The target is the heme utilization protein HuvX from Pseudomonadota.

Target sequence: MTLTETQSDAIRASLQSNPGAVLEDLAREHGVKTRDVIYWLPESEARSIDGGHFEAVMLELSSWGELTLVINTGDVILEVRGPLPGGHVSQGYYNLHGQPVGGHLKAANCDLIVFVSRKLFQCDTHSVQFYNRQGDCMFKVYLGRDAQRRLIPKQVERFLALRDALTTDQ

Starting minibinder sequence: QLSKKTRRKILKAILLAMRMYFAVEDLREELKENGEDDEEQQKRLKEMQKKFKEMREKLKKMLQ

Predicted starting complex, target first:
Amino acid sequence: MTLTETQSDAIRASLQSNPGAVLEDLAREHGVKTRDVIYWLPESEARSIDGGHFEAVMLELSSWGELTLVINTGDVILEVRGPLPGGHVSQGYYNLHGQPVGGHLKAANCDLIVFVSRKLFQCDTHSVQFYNRQGDCMFKVYLGRDAQRRLIPKQVERFLALRDALTTDQ
Amino acid sequence: QLSKKTRRKILKAILLAMRMYFAVEDLREELKENGEDDEEQQKRLKEMQKKFKEMREKLKKMLQ
């Protein structure tokens, strides 16, 4: 999908006036896909890699302990707290093994994986977000938090290391 | 020009080096928590971590 210059400027202005805006809400507001909003985030907030890295990224995340899996269908925002289970690819699907969540993720449809770092109401967040070829977010994996709702420093260090290892300098 | 297969193997090596870095960090913290640490031991473990980080950077350059 290609944005007009006017759409791009409007999205950029909205992000400047409300840096903590929910990306899906911005996309809806401007009649675009969430991936289109991601492209206008500064590089400090979003860095992306090819979706072909799906299995490698998921296996790495499965070693990080407690995370939050988020699926947002528009009508349902489902959140699962706990370790991301391991899995394997078979016939284009990444098949989750174990608990707390099972299922089959259509890895072959993943076009883009985005490392997102944004503040929401002065609260730092980090997530790995998976986008399909239509520009829709398939799901997100947010870093976990301790009992005091603070990010786990080791997970933040691993997130930044993974992001930096997989993305190129620009 | 590196093939897709080769690039995937280099990526896997980068991720393994990253895992080793953090595994050594976990070991350093455990030793401190148990009172089993000393200055020379910690210095040697930090040197290991530095080598893993250097490995990641060298491998990443191969992908450029």

Every structure and binding effect here is a computed prediction, and only experiments could confirm it.

We begin with F22K, in the binder's first helix, and it underperforms the starting design in silico. Neither version is placed reliably on the target, so we can only infer that an aromatic ring serves better here than a flexible, charged chain. The starting design remains the template, our best design so far and the basis for each new variant.

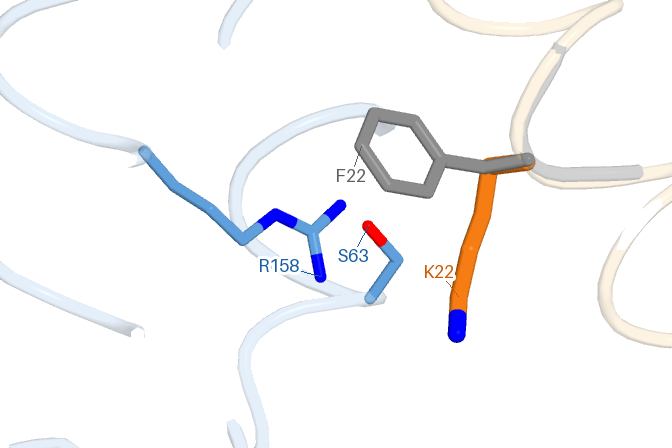
F22K near target S63 and R158, with the old binder overlaid on the new pose, the old side chain gray, the new one orange and target residues blue. Each close-up shows one of several predicted models, with close polar atoms joined by dashes; the discussion ignores those that don't recur across predictions.

L16K, in the same helix, also underperforms the template. Lysine replaces a hydrophobic side chain that might support the fold or the interface, but without a dependable model of the complex we cannot say which.

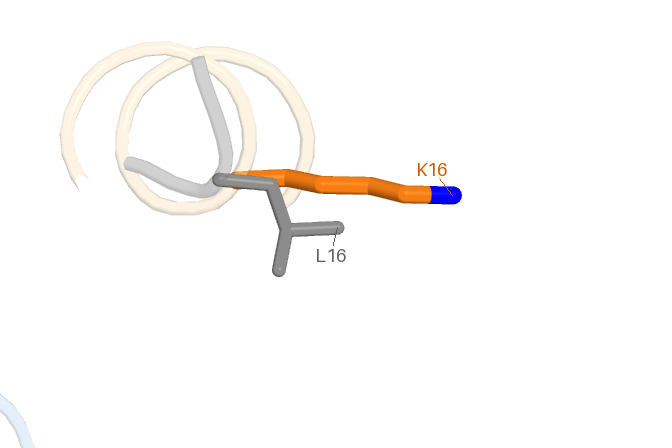
L16K, with no target residue near enough to be drawn.

Returning to binder position 22, we find that F22R underperforms in silico. The binding geometry is still uncertain, but both positive replacements have now fared worse, which suggests that this position prefers a nonpolar side chain. Phenylalanine stays.

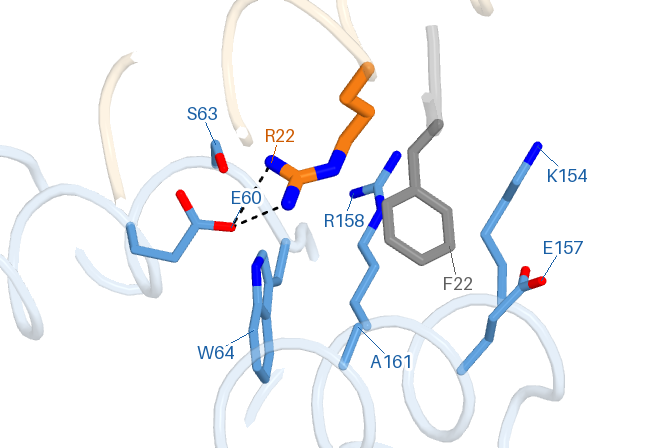
F22R amid target residues including W64, K154, E157, R158 and A161.

With L11M, the variant performs about as well as the template and is set aside. One hydrophobic residue replaces another in the first helix, and the binder still has no settled position.

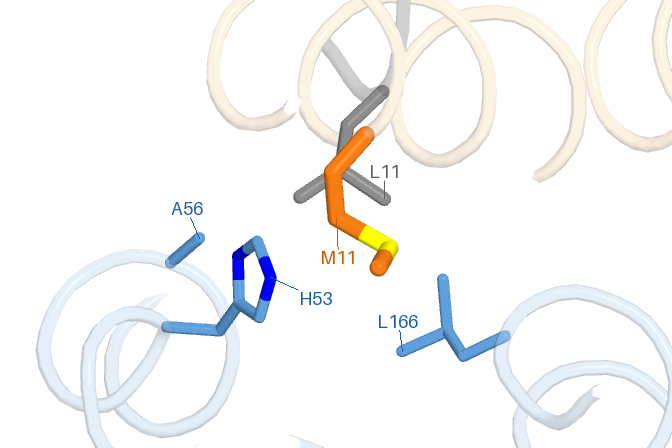
L11M beside target H53, A56 and L166.

The pair E25Q and K60S also comes out level. It removes a negative charge from the first helix and a positive one from the second, with no trustworthy contacts to interpret before or after. Neither substitution is kept.

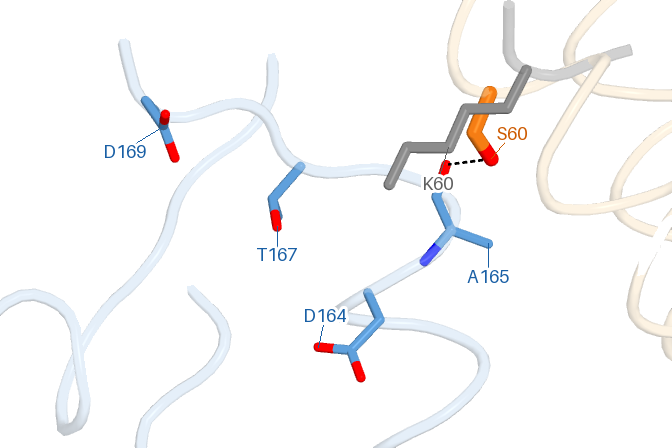
K60S near target D164, A165, T167 and D169.

R19K makes no appreciable difference in silico. This first-helix position keeps its positive charge, the docking remains unresolved, and the template stands.

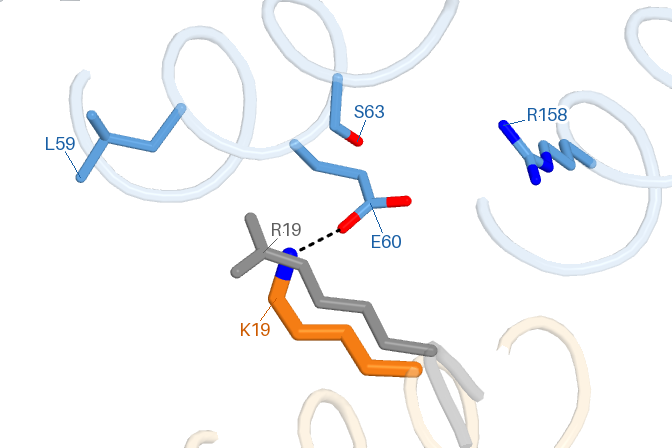
R19K with target L59, E60, S63 and R158.

Now take R19Q with E36N, which roughly matches the template. Where the arginine had no identifiable partner, binder Q19 hydrogen-bonds to target E60, a natural pairing of amide and carboxylate. N36, in the binder's loop, makes no lasting contact. The new bond brings no overall gain, and we leave this variant behind.

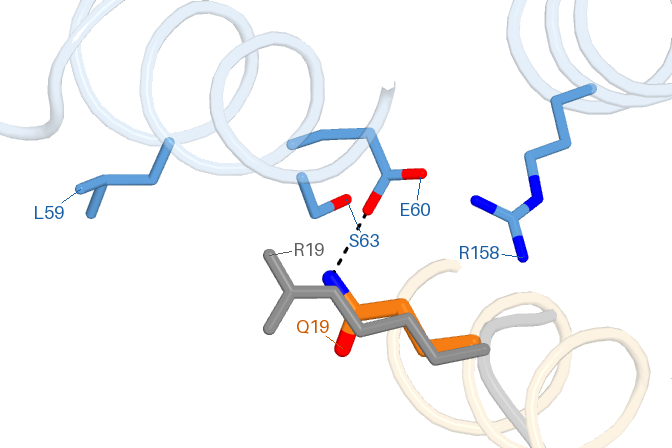
R19Q with target L59, E60, S63 and R158.

D26V underperforms in silico, so aspartate stays. Valine removes a negative charge from the first helix, and its branched side chain is a modest helix former. Neither complex is modelled firmly enough for contacts to explain the loss.

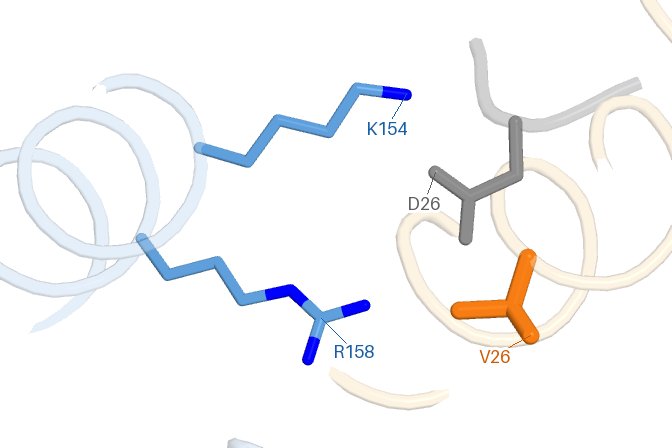
D26V near target K154 and R158.

Combining L11K with R19Q gives a variant that outperforms the template in silico. The binder, previously hard to place, now has a defined position. Its K11 lies against target H53 and L166, hydrogen-bonds to the backbone of that leucine, and forms a salt bridge with target D169. Binder Q19 again bonds to target E60. Lysine plausibly suits this spot because its carbon chain can pack while its charged tip reaches polar partners, which leucine and methionine cannot offer. Still, L11K is not tested alone, so the gain belongs to the pair, and both enter the template.

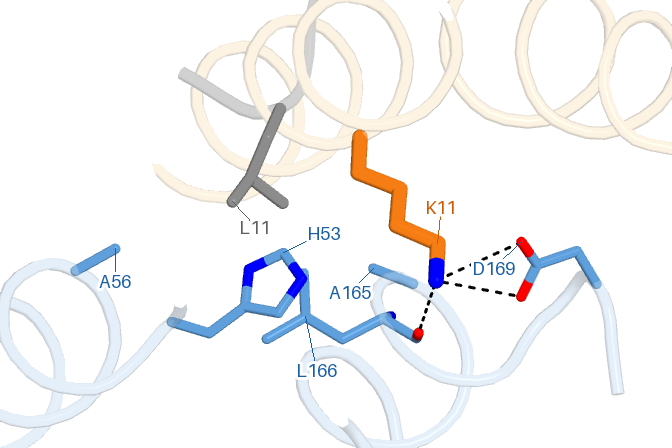
L11K among target H53, A56, A165, L166 and D169.

On this new template, R7M is about neutral. Binder R7 forms a salt bridge with target D169, whereas methionine finds no steady partner. Binder K11 also loses its bridge to that aspartate, while binder K60 gains a hydrogen bond to the backbone of target D164. These changes may offset one another, or the bridges may matter little. We keep arginine.

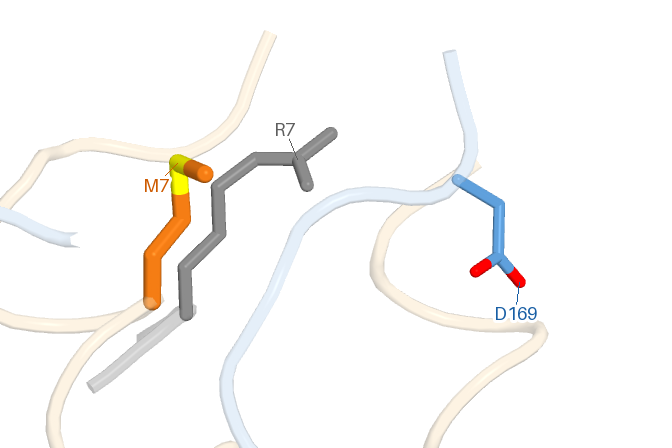
R7M beside target D169.

Next, I14R outperforms the template and is carried forward. Isoleucine simply rests against target A165. Arginine lies along target D164 and A165, hydrogen-bonds to their backbones, and forms a salt bridge with the aspartate. The likely advantage is that it preserves packing while adding polar contacts. Elsewhere, binder K60 gains a bridge to target D164, although binder E57 brings a like charge near that residue and binder L63 loses its contact with target T168.

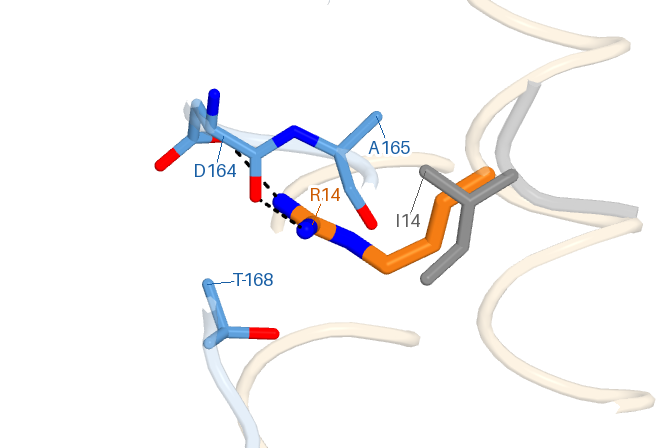
I14R with target D164, A165 and T168.

F22L together with E25Q underperforms in silico and is dropped. In the template, binder F22 nestles against target E157, R158 and A161, while binder E25 sits close to the similarly negative target E157. Neutralizing the binder's glutamate might ease repulsion, yet the variant can no longer be placed reliably. Loss of the broad aromatic ring would fit the earlier lysine and arginine results, though this pair cannot separate the two effects.

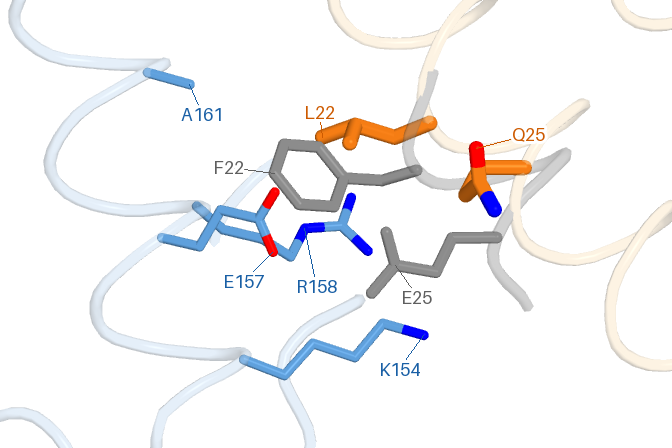
F22L and E25Q near target K154, E157, R158 and A161.

The variant carrying R8E and Y21R outperforms the template. Binder R8 has no consistent partner, but E8 hydrogen-bonds to target H53. Binder Y21 only grazes target E157, whereas R21 forms a salt bridge with it. Binder D26 also gains a bridge to target R158, while binder K11 loses its backbone bond to target L166. Better polar matching along the first helix probably explains the gain, and we keep both substitutions without knowing their separate contributions.

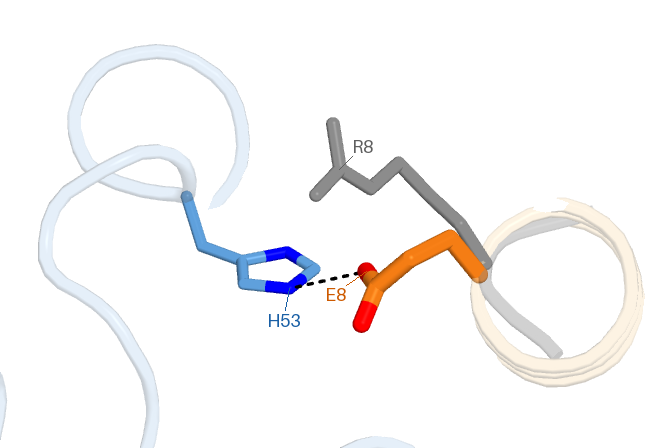
R8E beside target H53.

L63Q, near the end of the second helix, outperforms in silico and joins the template. Neither leucine nor glutamine holds a contact with the target here. Binder R14 shifts, settling against target T168 and giving up its bond to the backbone of target A165. A polar residue may suit an exposed helix end, but the contacts do not clearly explain the result.

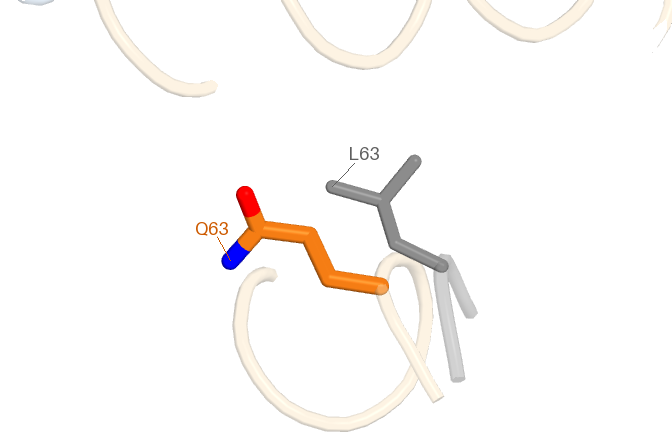
L63Q, with the old binder overlaid on the new pose and no target residue close enough to draw.

When R7K is paired with E40K, the variant underperforms by a wide margin and is discarded. Arginine and lysine at binder position 7 both merely brush target D169, and binder position 40, in the second helix, has no steady target partner either way. Binder R14 even regains its backbone bond to target A165, so the contacts leave this large drop unexplained. The charge reversal might disturb the binder's own fold.

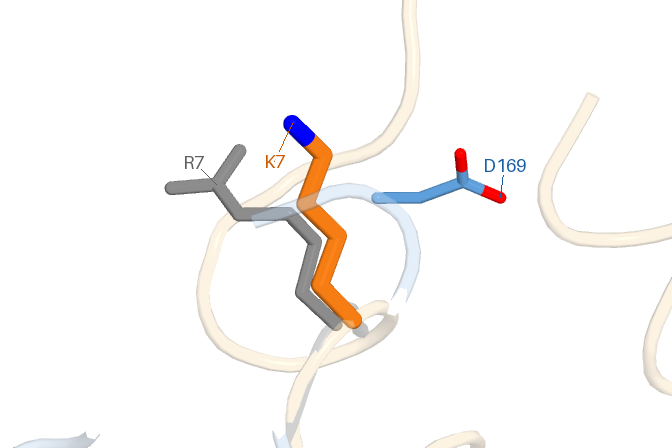
R7K near target D169.

R7K with K12A performs on a par with the template, which stays as it is. Binder position 7 loses its faint contact with target D169, and binder position 12 has no lasting contact as lysine or alanine. Because R7K is tolerated here, E40K becomes the likelier cause of the previous drop, although it is never tested alone.

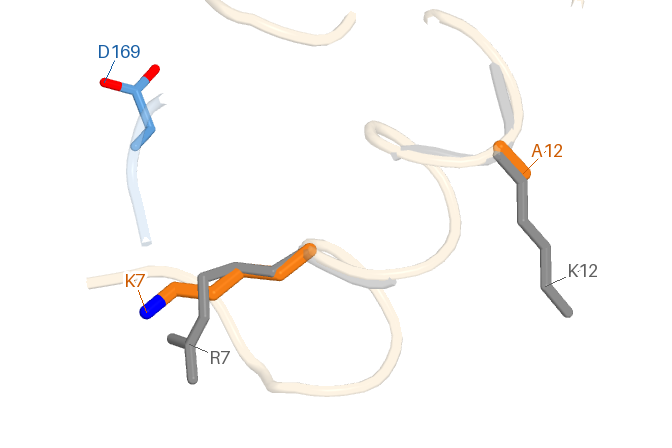
R7K and K12A, shown with target D169.

The best design therefore carries R8E, L11K, I14R, R19Q, Y21R and L63Q. It far outperforms the starting design in silico, and its interface is predicted with confidence.

Final sequence: QLSKKTREKIKKARLLAMQMRFAVEDLREELKENGEDDEEQQKRLKEMQKKFKEMREKLKKMQQ

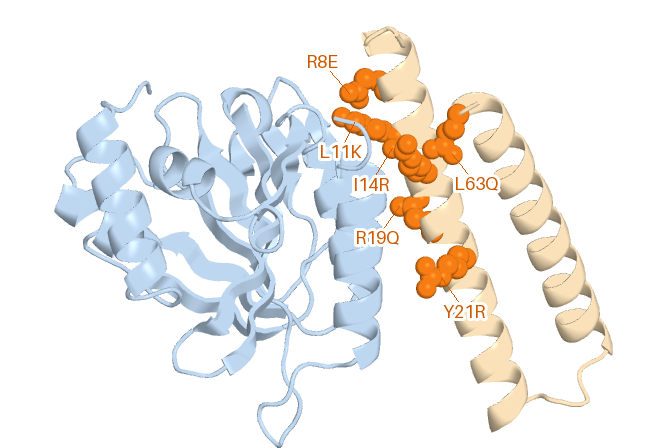
The whole final complex, with the target pale blue, the binder pale orange and side chains that differ from the start as orange spheres.

So what does HuvX want from a binder? The predictions favor a helix with a nonpolar center flanked by matched polar side chains. At that center, binder M18 packs against target E60, A161 and L162, while the aromatic F22 covers target K154, E157, R158 and A161. Beside them, the amide of binder Q19 bonds to target E60.

Toward the start of this helix, the models favor long, positive side chains at positions 11 and 14 that can both pack and form hydrogen bonds. Their exact partners shift between models. In the final one, binder K11 meets target L166 and Q170, and binder R14 lies against target A165 and T168 while bridging to target D169. A glutamate at binder position 8 reaches target H53.

Farther along, the predictions favor complementary charges: binder R21 with target E157, binder D26 with target R158, and binder E25 with target K154, despite the nearby negative charge of target E157. Away from the interface, they prefer glutamine to leucine at binder position 63. They argue against giving up the binder's ring at 22, placing lysine at 16 or valine at 26 and, more tentatively, reversing the charge at 40.